The target is the endonuclease/exonuclease/phosphatase domain-containing protein from Sander lucioperca.

Target sequence: MWPGTKIADGTRFVRVQLVYKDDKGRVLIIDCEYNDCSLRILNIYAPNVDTERKIFFKSLHKWYSGNMLFFGDFNVAQTPNDLSMNNIFKGDVSRNELKELMRKNNLCDVWRTTYPKQRTFSRRQMVLQVLKQSRIDLCLVST

Starting minibinder: SSAEIFLDLFDAFMKVLEDNGVDEPSVKSLFSMFKSVPYSFFFDDPEEFSELTKFLRERVEEFLEKQKKKKKKKKKKKK

A model of the two together, with the target as the first chain:
Amino acid sequence: MWPGTKIADGTRFVRVQLVYKDDKGRVLIIDCEYNDCSLRILNIYAPNVDTERKIFFKSLHKWYSGNMLFFGDFNVAQTPNDLSMNNIFKGDVSRNELKELMRKNNLCDVWRTTYPKQRTFSRRQMVLQVLKQSRIDLCLVST
Amino acid sequence: SSAEIFLDLFDAFMKVLEDNGVDEPSVKSLFSMFKSVPYSFFFDDPEEFSELTKFLRERVEEFLEKQKKKKKKKKKKKK
């Protein structure tokens, strides 16, 4: 049994229900109420392979709701500012699909909206003893 | 506070997982997401974020350990 992170306080997320869960930990979706508003929250762990990731993002359109929060690892950089200077901004077939998902679901990247020009990273990797950094963990909210 | 909201959200997801069938990939994915969110989005103090992630790690590891004991016997553990 999960003991919770708080001992004395109640939770602000009420009437929490599972909407969907896949078998690989890539998608976990709940519906809940927060401050008397209905909210759909998606925890995302996108595939590493860009062709699989494109299909994965396409599959997310069906979960549309008017008030959404996406939270997790999208595994793709949106702009060159989301990569460290030593990290090449490569083509990625899933990138336009993520852009379409955000456009069609009226989502904005909260961090990039708040800080349009700042270079900040969510991931560090040593690749052949070279440190590479990227911002691929995103918070997307309904506009 | 932002930390309280963040922790409440983590608890909501964990309760849903417990009620609908816990699996290790989903728990690890959820913790990974909470660990990697930039601290400036949720916390003013980097030390508070570090303490929070340490706290969550301990709770998650304890929970997963208890889940493994409940299964008694193992069949296939590797994927």
């Amino acid at each position: 049994m999960w003991p919770g992170t708080k001992i004395a306080d109640g939770t602000r997320f009420v009437r929490v229900q599972l909407v969907y869960k896949d078998d690989k930990g890539r998608v976990l979706i709940i519906d809940c109420e927060y401050n008397d508003c209905s909210l759909r929250i998606l925890n995302i762990y996108a595939p590493n392979v860009d062709t699989e990731r494109k299909i994965f993002f396409k599959s997310l359109h069906k979960w549309y709701s008017g008030n959404m929060l996406f939270f997790g690892d999208f595994n793709v950089a949106q702009t060159p500012n989301d990569l460290s200077m030593n990290n090449i901004f490569k083509g990625d077939v899933s990138r336009n699909e993520l852009k379409e998902l955000m456009r069609k679901n009226n989502l904005c990247d909260v961090w990039r909206t708040t800080y349009p020009k700042q270079r900040t990273f969510s991931r560090r990797q040593m690749v052949l003893q070279v440190l590479k950094q990227s911002r691929i963990d995103l918070c997307l909210v309904s506009t | 506070s932002s930390a309280e909201i963040f922790l409440d959200l983590f608890d909501a997801f964990m309760k849903v997982l417990e009620d609908n069938g816990v699996d290790e990939p989903s728990v690890k994915s959820l913790f990974s997401m909470f660990k990697s969110v930039p601290y400036s989005f949720f916390f003013d103090d980097p030390e508070e974020f570090s303490e929070l992630t340490k706290f969550l790690r301990e709770r998650v590891e304890e929970f997963l350990e208890k889940q493994k004991k409940k299964k008694k016997k193992k069949k296939k553990k590797k994927k």

All structures and binding effects here are computed predictions, not measurements.

The first design is P25S/S26T/R59K, and what it does to predicted binding is reduce it sharply. In the starting binder, P25 and S26 only graze the target near G25, while R59 rests against the target's W2. The variant cannot be placed reliably, so the contacts don't explain why such mild-looking swaps cost so much.

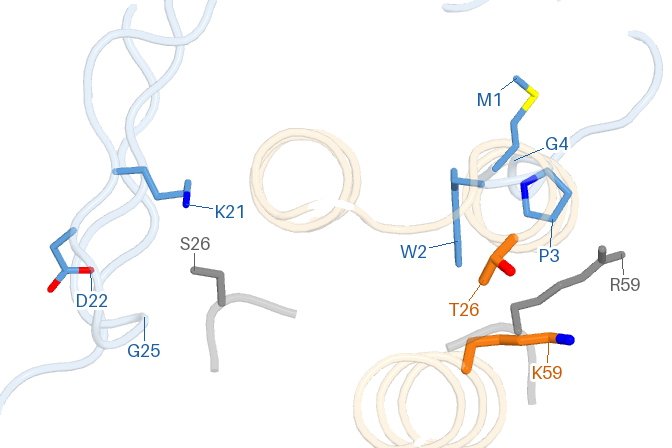
R59K and S26T laid onto the earlier pose near target W2, K21 and G25, with old side chains gray, new ones orange and target residues blue. In every panel, a dashed line is a polar contact in that particular model; the text counts only contacts that most of the models share.

With A12L/F42Q, predicted engagement with the target fades. Binder A12 touches the target's V16, and leucine reaches its F13 and I30 as well, while Q42 makes only a glancing new contact. But the binder shifts, and its I5 and F41 lose their target partners. Position 12 may lack room for a larger side chain.

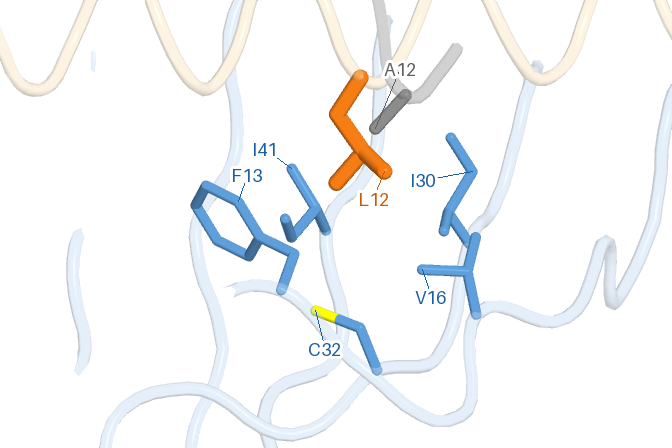
A12L beside target F13, V16 and I30.

So, L9R/E18D versus the parent sequence: the variant is expected to bind far more weakly. Binder L9 sits among the target's F13, I41 and F71, and E18 hydrogen-bonds to the backbone of target M1 and W2. No dependable pose emerges after the swaps. Burying a charged arginine among those hydrophobic residues is the likelier problem, though shortening E18 could contribute.

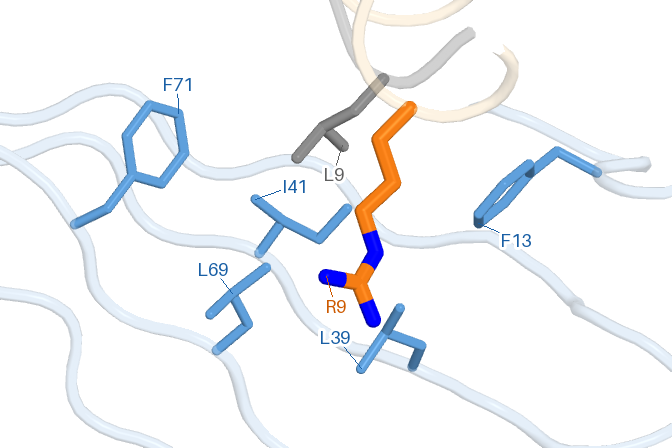
L9R among target F13, I41 and F71.

Next is S29I/R59K, and predicted affinity is about maintained. Binder S29 hydrogen-bonds to the target's G25 backbone and touches its Y45. In a shifted pose, isoleucine trades those for packing along target G25 to L28 and N43, while K59 lets go of target W2. R59K is tolerable in this pairing, but the parent sequence stays.

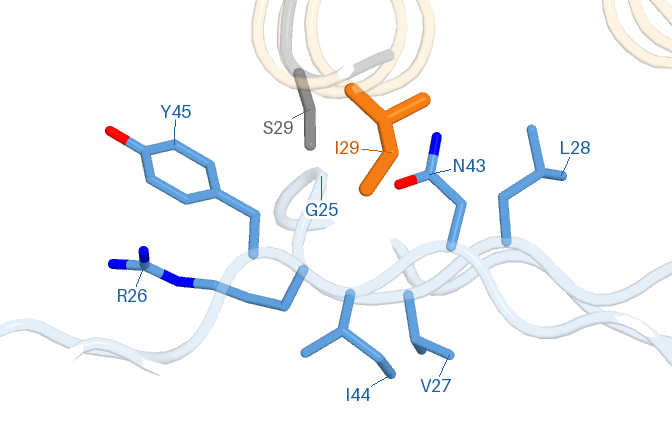
S29I alongside target G25, R26, V27, L28 and N43.

What A12F/L17M does to modelled binding is cut it severely. The parent sequence has A12 against the target's V16 and L17 against its K21 and L28, but the variant finds no convincing placement. As with leucine, I suspect crowding at position 12, although neither swap there comes alone.

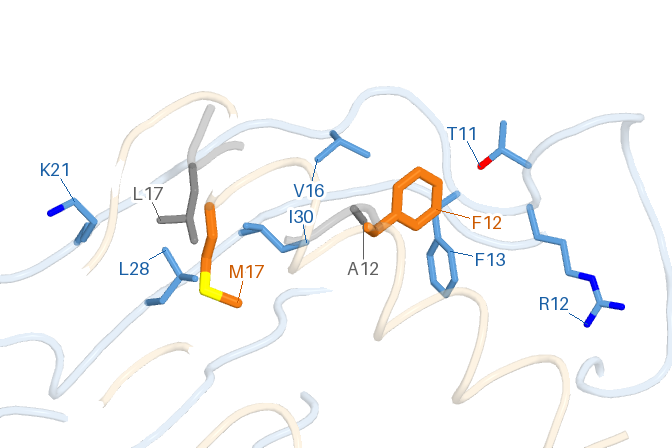
A12F and L17M near target F13, V16, K21 and L28.

For V16W/E18F/F42W, predicted engagement falls away steeply. Binder V16 nestles against the target's V16, L18 and I30, E18 bonds to the target's N-terminal backbone, and F42 has no stable partner. The variant's pose is uncertain. Tryptophan may overfill the valine's spot, and phenylalanine cannot make the glutamate's side-chain hydrogen bonds.

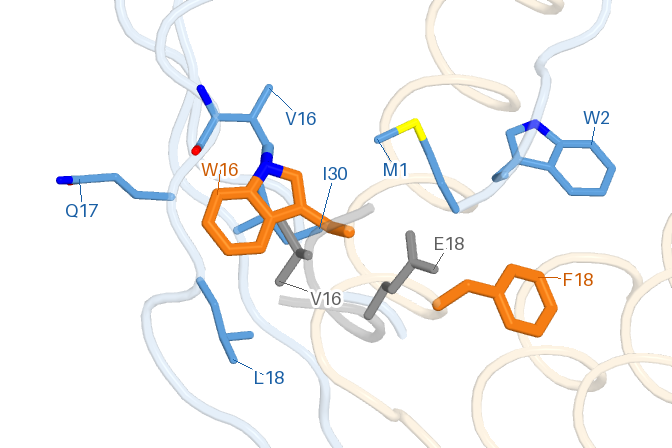
V16W and E18F near target M1, W2, V16, L18 and I30.

Put I5F/L30V/S40V against the parent sequence, and the variant is predicted to bind tighter. Binder I5 touches the target's R12 and F13, whereas phenylalanine keeps F13 and extends to Y34 and L69, a hydrophobic patch well suited to a ring. V30 only skims target L28 and N43, and V40 has no lasting contact. Binder S29 gains a backbone hydrogen bond to target N43, while E4 loses its salt bridge to target R12. F5 looks like the main contributor, but all three swaps go forward as the new parent sequence.

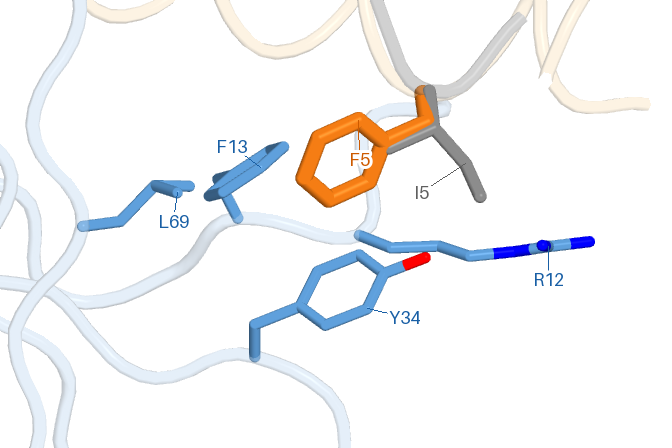
I5F with target R12, F13, Y34 and L69.

Next is F5I/L7F/D11N, and predicted affinity worsens. Going back to isoleucine gives up the target's Y34 and L69. Binder F7 moves from target T5 to P3 and I7, and N11 loses T5 too. The E4 salt bridge returns, while binder D8 loses one to target K6. This fits a preference for the ring at position 5 without isolating it.

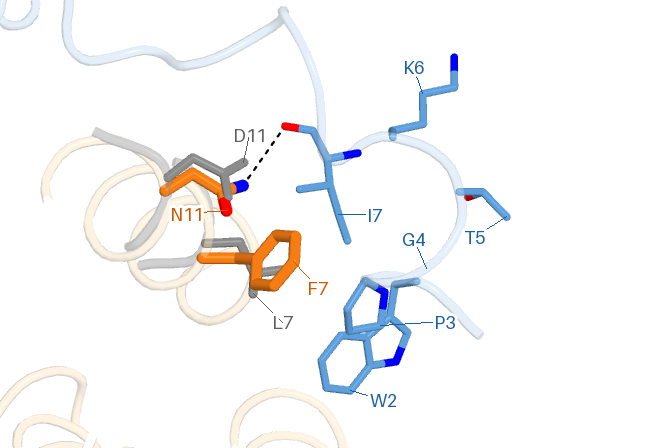
D11N and L7F beside target P3, T5, K6 and I7.

What F5Y/F41D does to computed binding is reduce it greatly. Tyrosine keeps the target's F13 and Y34 but loses L69, perhaps because its hydroxyl suits that greasy spot poorly. Binder F41 lies against target Y115, and aspartate hydrogen-bonds to that residue and touches W111. The new bond may not repay the cost of replacing a hydrophobic ring with a charge.

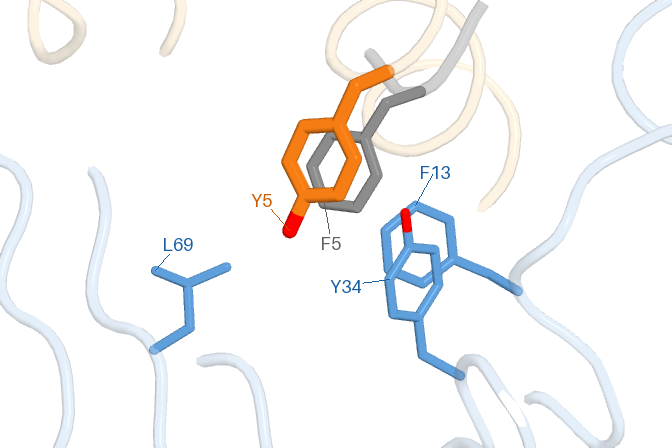
F5Y with target F13, Y34 and L69.

The F13R/V30K variant's predicted engagement drops steeply. Binder F13 is central, covering the target's L28, I30, I41 and N43, with V30 at the edge of the same patch. The swaps leave no trustworthy pose, plausibly because they press positive charges onto a mostly nonpolar surface.

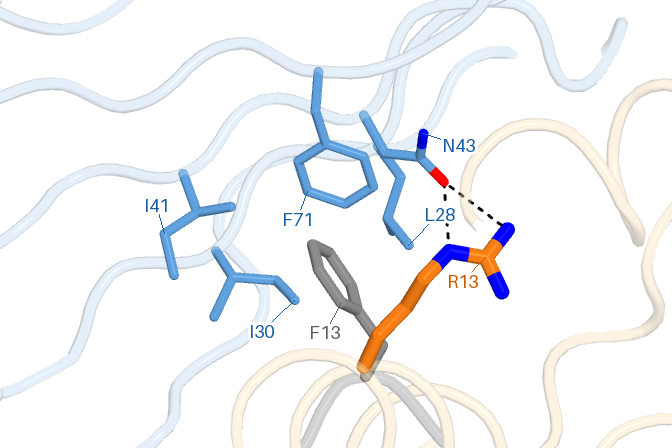
F13R among target L28, I30, I41, N43 and F71.

So, F13M/P25A/F41Y versus the parent sequence: much weaker binding is expected. Methionine keeps the target's L28 and N43 but loses I30 and I41. A25 gives up the proline's contact with target K24, and Y41 moves from target Y115 to W111 as the binder shifts. Hydrophobicity alone may be insufficient at position 13, where a broad ring covers more surface.

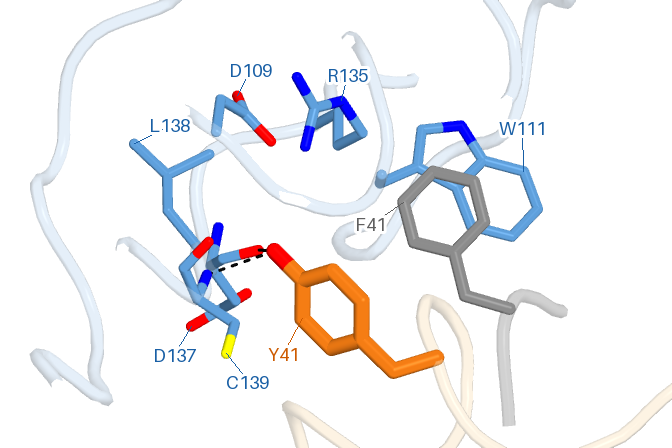
F41Y near target W111, D137 and C139, with the old binder laid onto the new pose.

Next is D23Y/V30K, and predicted affinity is much worse. Binder D23 forms a salt bridge from its loop to the target's K21, which tyrosine cannot do. Lysine again replaces V30 beside target L28, and again the binder cannot be placed with confidence. Either swap could be responsible.

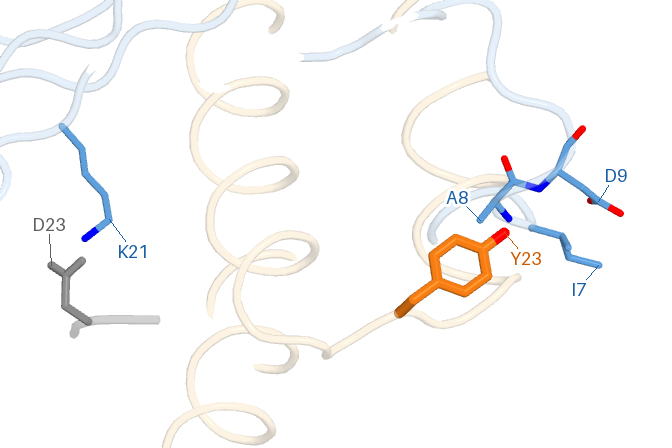
D23Y laid onto the earlier pose near target I7, D9 and K21.

What L7M/F55Q does to predicted binding is reduce it. Binder L7 leans on the target's T5 and F55 brushes it, but neither replacement holds a contact. The pose moves, and binder D8 loses target K6 and T11. These peripheral hydrophobic residues may help seat the target's N-terminal segment.

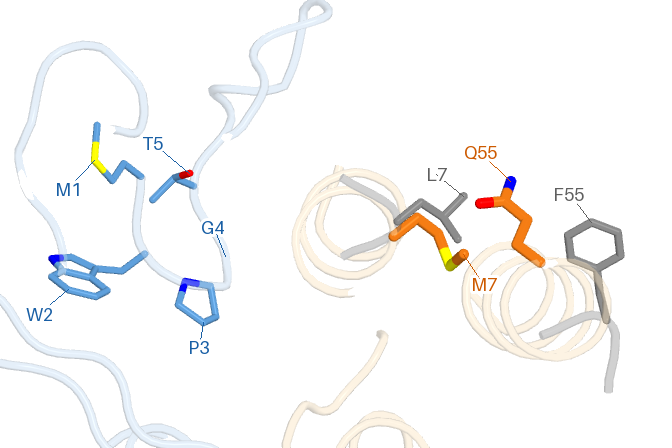
L7M and F55Q near target W2, P3, G4 and T5.

With V16A/P25S/K35I, modelled engagement fades badly. Alanine retains only the target's L18, losing its V16 and I30. S25 and I35 give up target K24 and D137 respectively, and the binder shifts. Taken with the tryptophan design, this suggests position 16 needs a medium-sized side chain, though other swaps cloud both results.

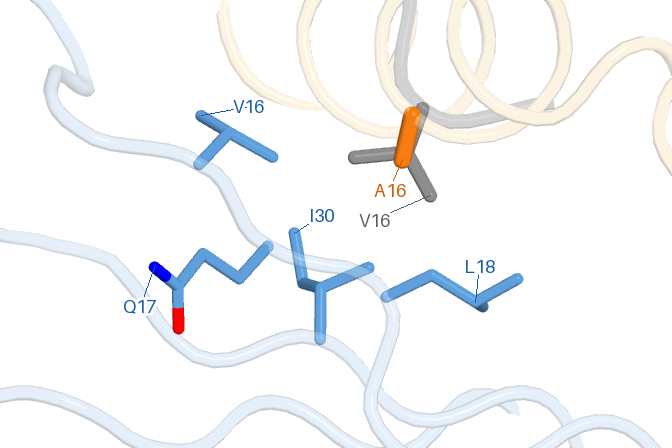
V16A facing target V16, L18 and I30.

Set L9F/F55I against the parent sequence, and the variant is predicted to bind far more weakly. F9 keeps the leucine's partners, target F13, I41 and F71, and adds L69, while I55 loses a faint contact with target T5. Yet the pose changes and binder D8 loses target K6 and T11. The larger ring may push the first helix out of place, so extra contact is no guarantee of a gain.

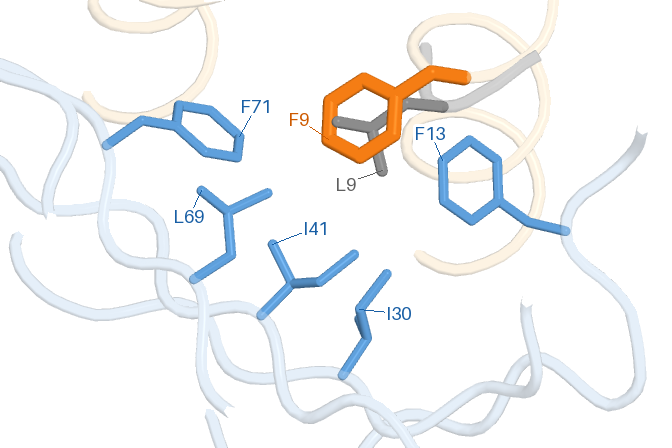
L9F among target F13, I41, L69 and F71.

Next is M33S/F43S, and predicted affinity improves greatly. Binder M33 rests against the target's N43, whereas serine hydrogen-bonds to it and touches F71. F43 has no stable partner, and S43 just brushes target Q118 and T120. The binder resettles with F34 on target F71 and V37 on target G72 and D137, despite losing the D8 salt bridge and the S29 bond to target N43. My reading is that a small polar residue lets the second helix lie closer, though S43 may share the credit. This becomes the parent sequence.

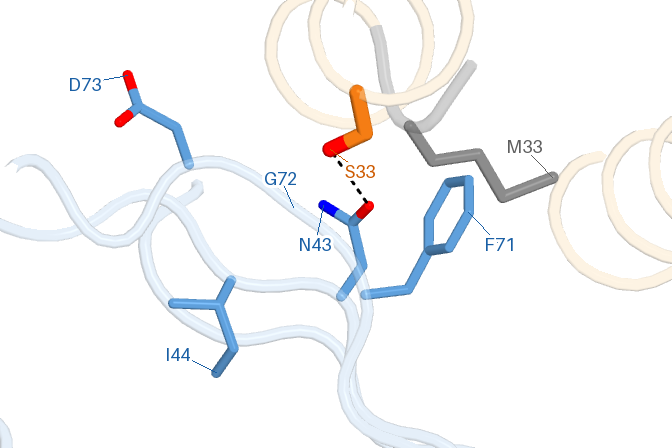
M33S beside target N43, F71 and G72.

What D11L/L17F does to predicted binding is improve it. Binder D11 has no consistent contact by now, and leucine finds the target's T11. F17 actually touches target L28 less than leucine does. Elsewhere, binder L7 reaches target P3, F13 reaches target F71 and D8 regains target K6, while a few other contacts lapse. Trading an idle charge for nonpolar contact is a plausible explanation, and both swaps join the parent sequence.

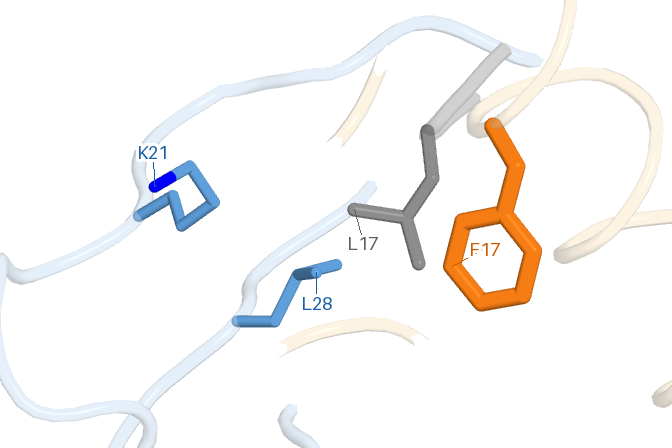
L17F beside target K21 and L28.

For V30Y/S36E, expected engagement weakens sharply. Tyrosine keeps the target's N43 but loses the valine's contact with L28. Binder S36 hydrogen-bonds to target D137, and glutamate replaces that bond with a nearby like charge. Binder S33 also loses target F71, and V40 loses its backbone bond to target W111. Repulsion and extra bulk could both be prying the second helix away.

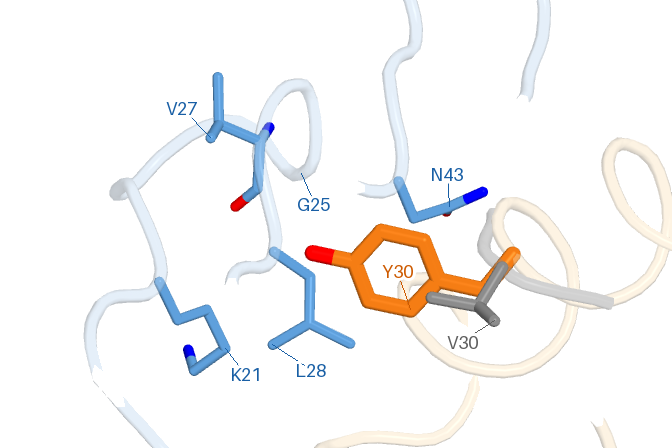
V30Y near target V27, L28 and N43.

So, S36G/F63L versus the parent sequence: the variant is predicted to bind more weakly. Glycine has no hydroxyl for the target's D137 and only skims it and S122. Position 63 has no firm target contact before or after, so the lost hydrogen bond is the likelier cause, perhaps along with glycine's tendency to loosen a helix.

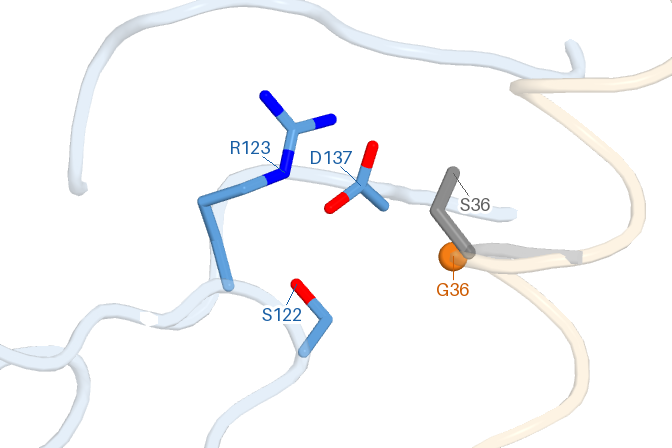
S36G near target S122, R123 and D137.

The best design overall carries I5F/D11L/L17F/L30V/M33S/S40V/F43S. It has a confidently modelled interface and is predicted to bind far better than the starting binder.

Final sequence: SSAEFFLDLFLAFMKVFEDNGVDEPSVKSVFSSFKSVPYVFFSDDPEEFSELTKFLRERVEEFLEKQKKKKKKKKKKKK

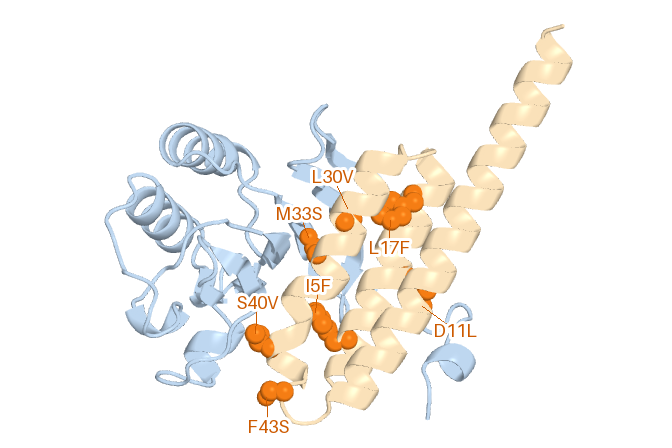
The whole final complex, with the target pale blue, the binder pale orange and side chains that differ from the start as orange spheres.

For this target, the predictions favor a first helix with hydrophobic side chains sized to fit, bearing in mind that every swap comes with others. That means binder F5 at target F13 and L69, L9 at target F13, I41 and F71, and F13 across target L28, I30 and I41. A small A12 and a medium V16 complete that face, with L7 and L11 along its edge. Acidic D8 and D23 pair with the target's basic K6, R12 and K21.

On the second helix, they favor small hydrogen-bonding residues, S33 for target N43 and S36 for target D137, with a compact nonpolar residue at position 30. In the final model, binder F34 and V37 cover target F71, V40 and F41 meet target W111, and the third helix's F55 supports the target's N-terminal segment.

The predictions argue against charges at binder positions 9, 13, 30 and 41, extra bulk at 9, 12 and 16, shrinking 13 or 16, and an acid facing target D137. Designs replacing P25 or F55 also fare worse, so even light contacts deserve caution.